Side-chain changes in a nanobody designed against a nucleotidyl transferase domain protein

The target is a polymerase nucleotidyl transferase domain-containing protein from Actinomycetes, possibly a single domain of it.

Target sequence: MSGPEQPGRPSPRRIAEVDAFVQRIARWAADRADIVGLLLVGSFARDTAGPDSDVDIVLLTTDEPRYLDGAWAVDLRLGRLVRTRSWGPITELRYATASGLEVEMGIGSPGWAATDPVDPGTHRVVTDGARVLHDPAGMLAELLAACHAEGRRRT

Starting nanobody, numbered sequentially along the chain: QVQLVESGGGVVQTGDSLMLSCTVSGHNFSTSSMGWFRQTPRKQREFVAAIMGLTGRTIYGNSVKGRFTVSRDNAKNMVYLRMNSLKPEDTAVYFCAVWDESGEDPSVETDYAYWGQGTQVTVSS

The predicted pose of the binder on its target:
Amino acid sequence: MSGPEQPGRPSPRRIAEVDAFVQRIARWAADRADIVGLLLVGSFARDTAGPDSDVDIVLLTTDEPRYLDGAWAVDLRLGRLVRTRSWGPITELRYATASGLEVEMGIGSPGWAATDPVDPGTHRVVTDGARVLHDPAGMLAELLAACHAEGRRRT
Amino acid sequence: QVQLVESGGGVVQTGDSLMLSCTVSGHNFSTSSMGWFRQTPRKQREFVAAIMGLTGRTIYGNSVKGRFTVSRDNAKNMVYLRMNSLKPEDTAVYFCAVWDESGEDPSVETDYAYWGQGTQVTVSS
């Protein structure tokens, strides 16, 4: 191993840190029956992340109130809650971890992933780049398939 | 029990391409991060490439960047290393390895838990 990190890309250690976090949240979600989907979105899903990029995750749950106060995040070692904001049907919680990595958790209901019809905002998020992390009932797989089929109609 | 078996090595000419495969048996392959290392006589193992388990991000050693591509097929429990524009300096035994979930740096060999037996690649001038 030699040479410096490439400018404009995360370090190997940051890349591994993000994957470890994503694996931790996926394992945590698998033990919670109310969590029906986890989706990685944003620059890490598109492979366009830079050294300062945050991690963006959509968490779909049948019990949104459980996640809106941020207390649940201790189990995931997300660090300090920096802000909460509404973003259409999603409540976005932003955390700053001890390493300086920032994580945005978008909390929404299963309806966010509906395919009859697909919401235009959801379609945009998915087609910009998304990776399924947890999908026990196949709901996100159906959403991704629906978004790709619709995309071929556009000019 | 995790077992790794590399294949696809052989003797090729400078400028040729070659694809190595690693078959992985174990319960967590689809979420396991994987690495490729190589070793020549009288040198420590050199990091070649890694692919992360869930994010799918890839990392390359500087000597192979732009020439080698790591990929995976979770349905087949396989990880691949496509090697293009091969040089005599690429001659080595190539090993695949499974990331240690407590590891911090994918380029550091001691952060990997399980190793294959290796496959020889020889590049003639």

All structures and outcomes here are computed predictions, plausible but unverified by measurement.

The starting design is the initial reference. The first step puts valine in place of the binder's Pro106, a CDR3 residue resting against Pro12 and Ala16 on a target helix. The result is a far worse predicted binder, with no reliable bound arrangement. Proline's ring may both fit this small nonpolar patch and hold the loop in shape.

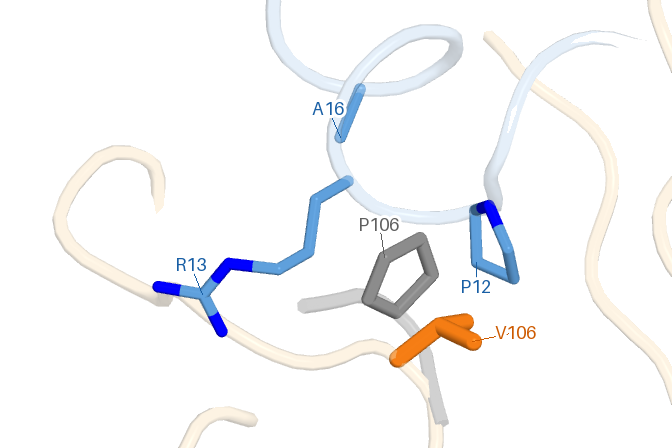
Valine (orange) in place of Pro106 (gray), laid onto the earlier pose, with target residues Pro12, Arg13 and Ala16 in blue. Dashes in these pictures mark polar contacts in a single prediction; only those that persist from model to model count as bonds in the text.

Glutamine is tried in place of Thr58, a CDR2 residue that only grazes the target's Ile15. Modelled binding drops sharply, and the complex becomes uncertain. So faint an original contact does not explain the loss.

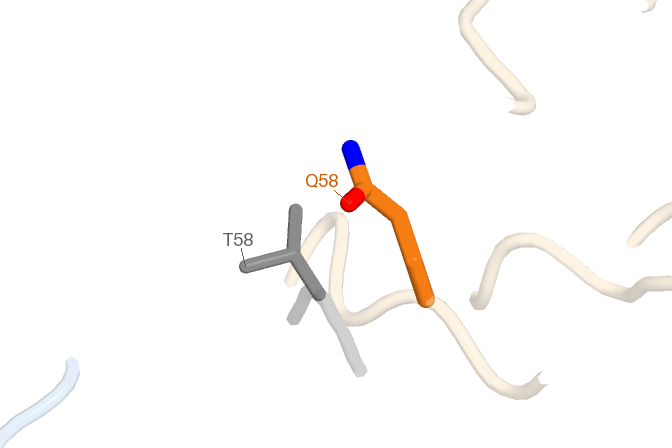
Glutamine in place of Thr58, with no target residue near enough to draw.

The binder's Asp105, in CDR3, lies against the target's Arg13 and forms a salt bridge with it. With proline in its place, the reference is expected to remain much the better binder. The variant has no dependable placement, perhaps because proline removes the negative charge and constrains the backbone.

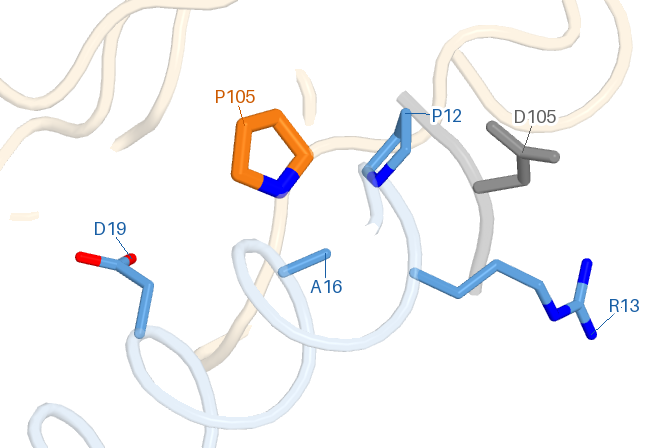
Proline in place of Asp105, laid onto the earlier pose, with target Pro12, Arg13, Ala16 and Asp19.

Next comes proline in place of Gly53, whose backbone in CDR2 hydrogen-bonds to the target's Asp19. The prediction is a far worse binder that finds no settled position. Proline has no amide hydrogen to donate, and its ring may also crowd the site.

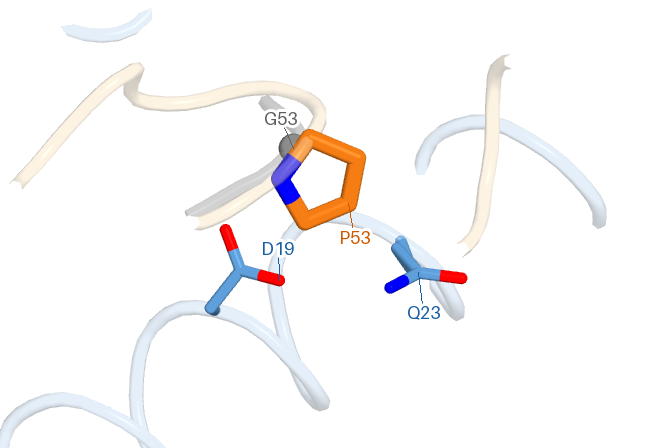
Proline in place of Gly53, with target Asp19 and Gln23.

Asparagine in place of Ser33 is tried together with isoleucine in place of Pro106. The CDR1 serine hydrogen-bonds to the target's Asp19, while the proline meets Pro12 and Ala16. Binding falls steeply, per the model, and no credible complex emerges. Either change could be responsible, though the result echoes the earlier loss of Pro106.

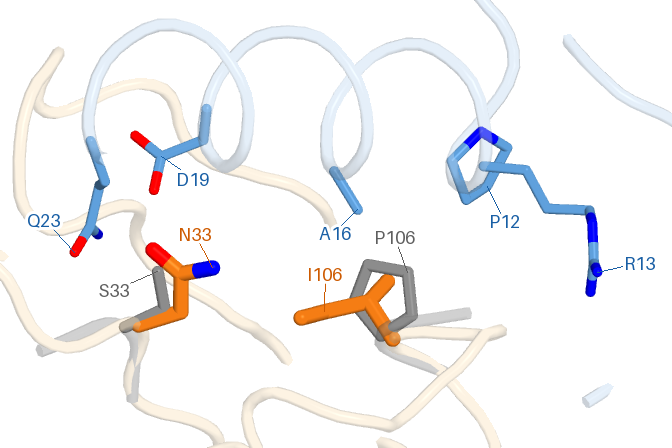
Asparagine in place of Ser33 and isoleucine in place of Pro106, laid onto the earlier pose, with target Pro12, Ala16 and Asp19.

If tyrosine goes in place of Asp105, the salt-bridge partner of the target's Arg13, the reference stays far ahead in predicted binding. The variant cannot be placed with confidence. Since a compact ring and a large aromatic fare alike here, the missing carboxylate is the likeliest common cause.

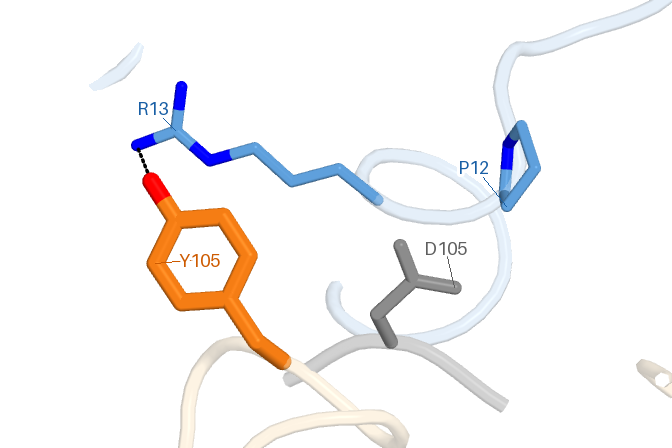
Tyrosine in place of Asp105, with target Pro12 and Arg13.

Another step puts aspartate in place of Gly53, the backbone partner of the target's Asp19. It gives a far worse computed binder with an uncertain pose. Two neighboring carboxylates would repel, but together with the proline result this suggests a site with little room for a side chain.

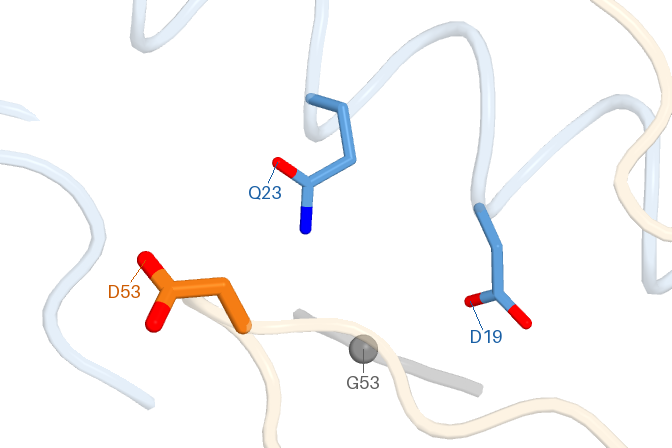
Aspartate in place of Gly53, with target Asp19 and Gln23.

Isoleucine is tried in place of Ser33, and phenylalanine in place of Glu104 in CDR3. The serine hydrogen-bonds to the target's Asp19, and the glutamate forms a salt bridge with Arg13. Predicted binding drops heavily, leaving no trustworthy complex. Both new side chains are nonpolar and face charged partners, so either could account for it.

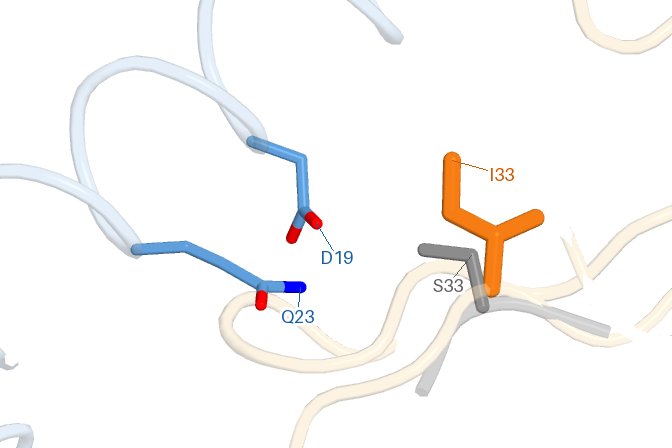
Isoleucine in place of Ser33, laid onto the earlier pose, with target Asp19 and Gln23.

With proline alone in place of Glu104, which pairs with the target's Arg13, the reference is predicted to bind far better than the variant. No binding mode is clearly favored. Like phenylalanine, proline cannot balance the arginine's charge, and it may distort the loop as well.

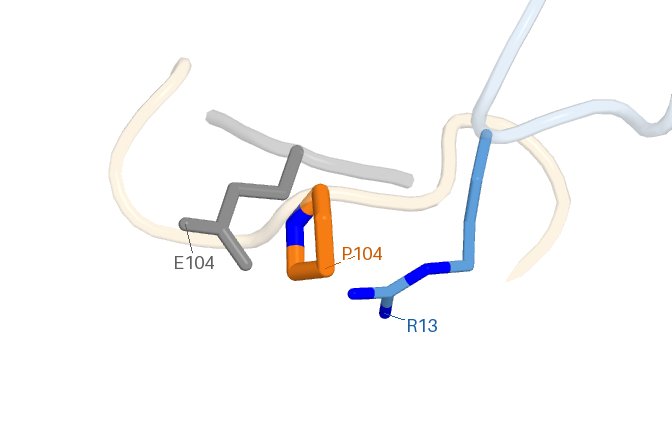
Proline in place of Glu104, with target Arg13.

The next step combines arginine in place of Gly53 with methionine in place of Glu101. The glycine bonds to the target's Asp19 through its backbone, and the CDR3 glutamate just brushes Arg27. The pair makes a far worse predicted binder, without a convincing pose. The effects cannot be separated, but a charge complementary to Asp19 brings no rescue, consistent with position 53 needing glycine's small size or flexibility.

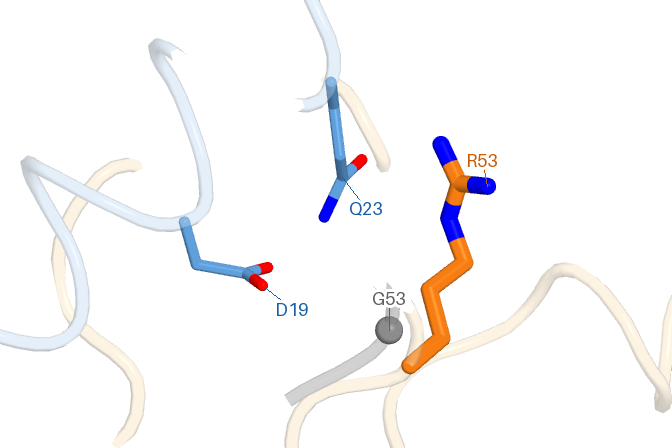
Arginine in place of Gly53, with target Asp19 and Gln23.

Glutamine in place of Thr55 is tried with isoleucine in place of Ser107. The CDR2 threonine hydrogen-bonds to the target's Asp19 through both side chain and backbone, bonds to Arg131 through its backbone, and nestles against Val22; the CDR3 serine has no lasting contact. Modelled binding declines steeply, and the placement is unreliable. Disturbing the closely fitted threonine is the likelier cause, although neither change is tested alone.

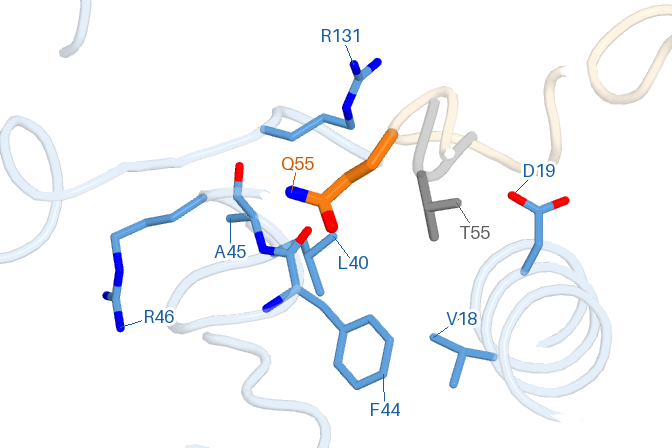
Glutamine in place of Thr55, laid onto the earlier pose, with target residues including Asp19, Leu40 and Arg131.

If arginine goes in place of Thr31, a CDR1 residue whose backbone hydrogen-bonds to the target's Gln23, the reference is outperformed by a wide margin in predicted binding. The variant becomes the new reference. The bond to Gln23 persists, and the binder's Ser107 gains a hydrogen bond to the backbone of the target's Gly3. These contacts do not readily explain so large a gain.

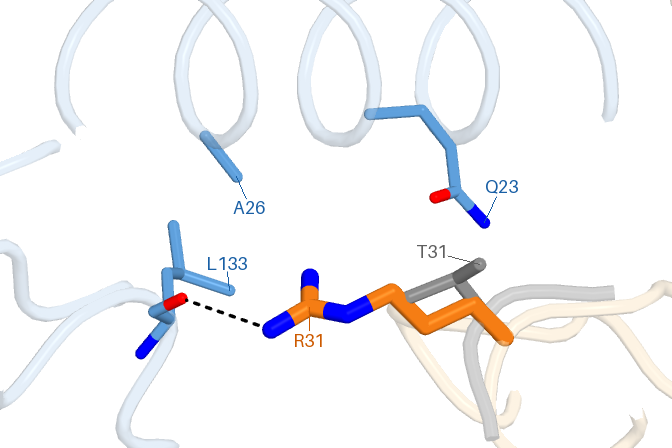
Arginine in place of Thr31, with target Gln23, Ala26 and Leu133.

Tyrosine in place of Leu54 comes next, with methionine in place of Ser107. The CDR2 leucine lies against the target's Val22 and Gln23 and bonds to Asp19 through its backbone, while the serine bonds to Gly3. This is a better predicted binder, and both changes are carried forward. Tyr54 keeps the leucine's contacts and extends to Ala26, and Met107 gives up Gly3 to lean on Pro12. Hydrogen bonds from the binder's Arg31 to Gln23, and from its Tyr60 and Lys65 to Gln6, disappear. Broader nonpolar coverage of the helix probably outweighs these losses, though the credit cannot be divided.

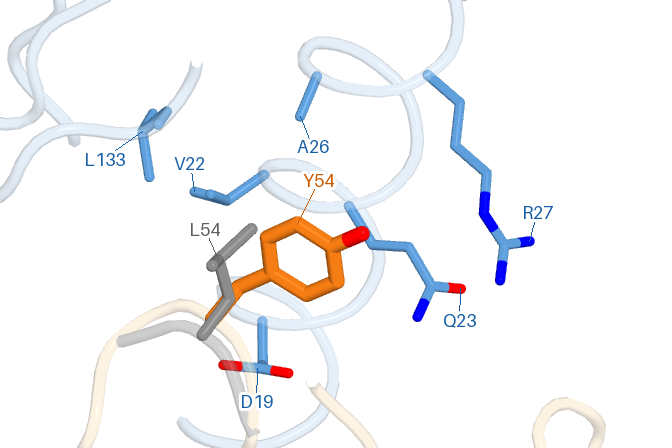
Tyrosine in place of Leu54, with target residues including Val22, Gln23 and Ala26.

Phenylalanine in place of Gly56 is tried with valine in place of Pro106. The CDR2 glycine only skims the target's Asp19 and Arg131, whereas the proline sits against Pro12 and Ala16. Binding drops greatly, per the model. Phe56 settles against Arg131 and the binder's Glu101 gains a hydrogen bond to Gln23, but Val106 leaves Pro12 and scarcely reaches Ala16. Valine was already unfavorable alone, so it is the main suspect.

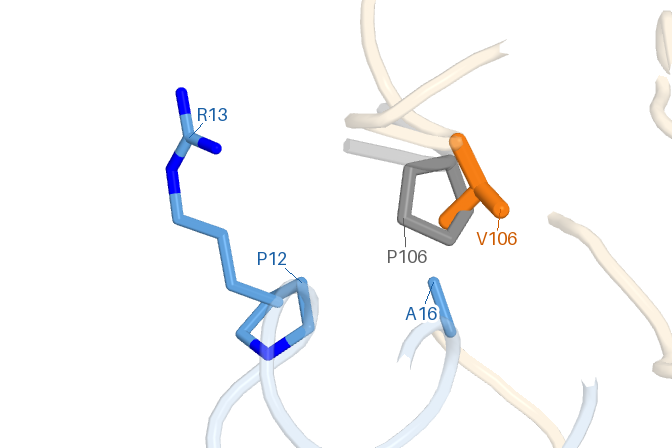
Valine in place of Pro106, with target Pro12, Arg13 and Ala16.

The binder's Arg57, in CDR2, lies along the target's Ile15, Phe44 and Asp47, hydrogen-bonding to the Phe44 backbone and forming a salt bridge with Asp47. With serine in its place, the reference is expected to be outperformed, and the variant takes over that role. Ser57 makes only glancing contact with the same residues, so the contacts do not explain the gain. Possibly, immobilizing the long arginine and stripping it of water costs more than its bonds return.

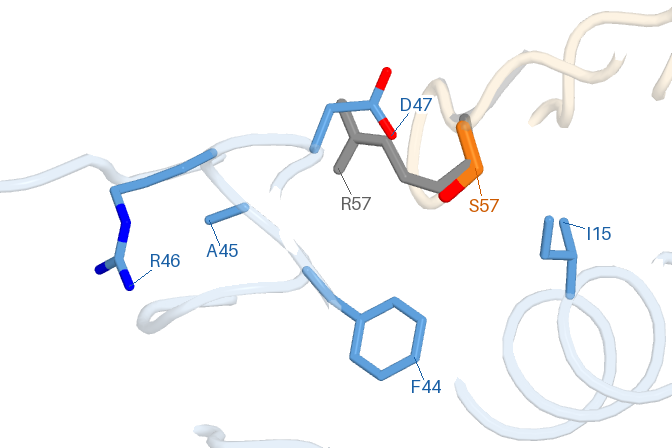
Serine in place of Arg57, with target residues including Ile15, Phe44 and Asp47.

The following step puts valine in place of Ile59, which covers the target's Pro12 and Ile15 from CDR2. Predicted binding is about the same, and the reference keeps isoleucine. Valine reaches both residues, suggesting that either branched nonpolar side chain suits the patch.

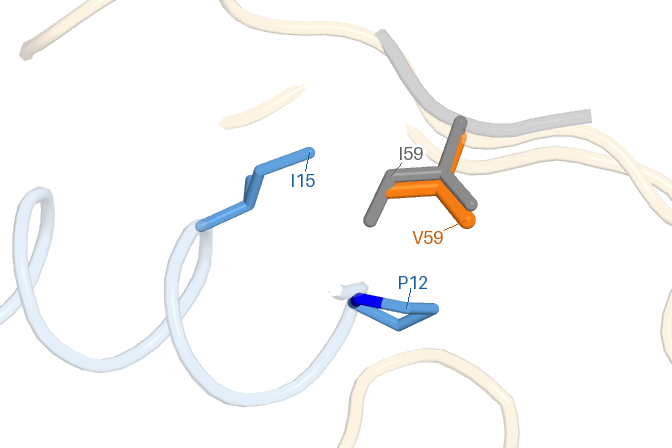
Valine in place of Ile59, with target Pro12 and Ile15.

Arginine in place of Tyr54 is tried with serine in place of Thr58. The tyrosine spans the target's Val22, Gln23 and Ala26 and bonds to Asp19 through its backbone; the threonine's backbone now bonds to Arg9. Modelled binding drops, and the reference stands. Both backbone bonds survive, and Arg54 adds a hydrogen bond to Gln23 but no longer covers Ala26. The binder's Thr55 also loses contact with Leu40, and Arg31 loses a hydrogen bond that it makes in the reference to the Leu133 backbone. A poorer nonpolar fit at position 54 is a plausible cause, though the serine may contribute.

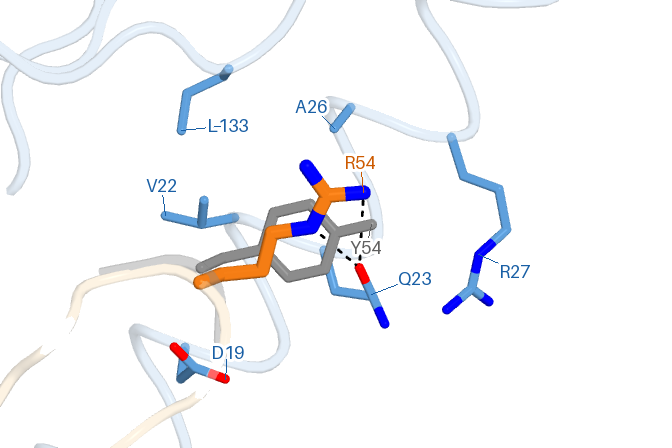
Arginine in place of Tyr54, with target residues including Val22, Gln23 and Ala26.

If phenylalanine goes in place of Met107, which leans on the target's Pro12, the reference is roughly matched in predicted binding and is retained. The ring keeps Pro12 and adds Gly3 and Pro4, while the binder's Arg31 loses its bond to Leu133. The effects may cancel, or contacts near the target's presumably mobile N-terminus may be worth little.

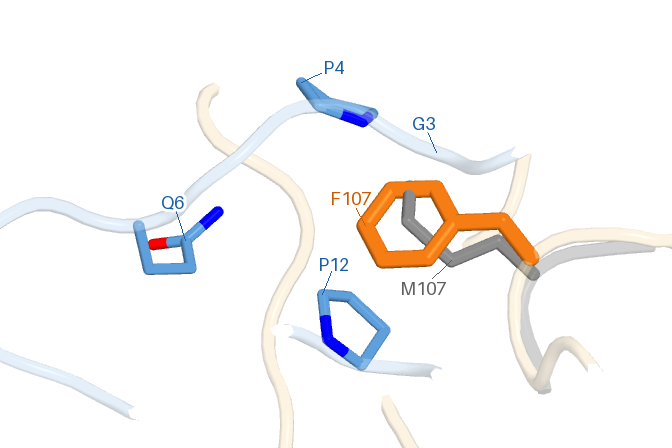
Phenylalanine in place of Met107, with target Gly3, Pro4, Gln6 and Pro12.

The best design overall carries arginine in place of Thr31, tyrosine in place of Leu54, serine in place of Arg57 and methionine in place of Ser107. It is predicted to bind far better than the start, with a confidently modelled interface.

Final sequence: QVQLVESGGGVVQTGDSLMLSCTVSGHNFSRSSMGWFRQTPRKQREFVAAIMGYTGSTIYGNSVKGRFTVSRDNAKNMVYLRMNSLKPEDTAVYFCAVWDESGEDPMVETDYAYWGQGTQVTVSS

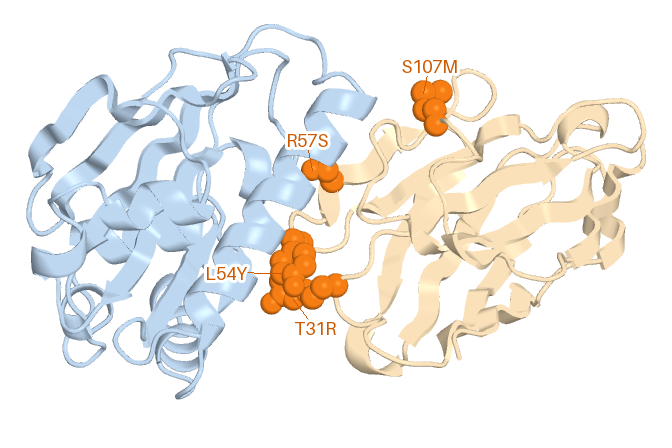
The whole final complex, with the target pale blue, the binder pale orange and the side chains that differ from the start as orange spheres.

The predictions favor a binder that follows the target's helix from Pro12 to Arg27. Around the target's Asp19, they favor the small hydroxyl side chains of Ser33 and Thr55, glycine at position 53, and hydrogen bonds from the CDR2 backbone. The target's Arg13 calls for the acidic Glu104 and Asp105, and in the final model Glu101 pairs with Arg27.

The helix's nonpolar surface is covered by the binder's Met52, Trp99 and Pro106, with isoleucine or valine at position 59 and methionine or phenylalanine at 107. Tyrosine at 54 appears to suit the stretch from Val22 to Ala26. Arginine at 31, which reaches the target's Leu133 backbone in the final model, brings the largest predicted gain, and serine is preferred to arginine at 57.

The predictions argue against replacing Gly53 or Pro106, removing either acid that faces Arg13, or putting glutamine at 58. Less certainly, they disfavor enlarging Ser33 or Thr55 and placing arginine at 54. On this surface, an additional contact, even a salt bridge, does not by itself improve predicted binding.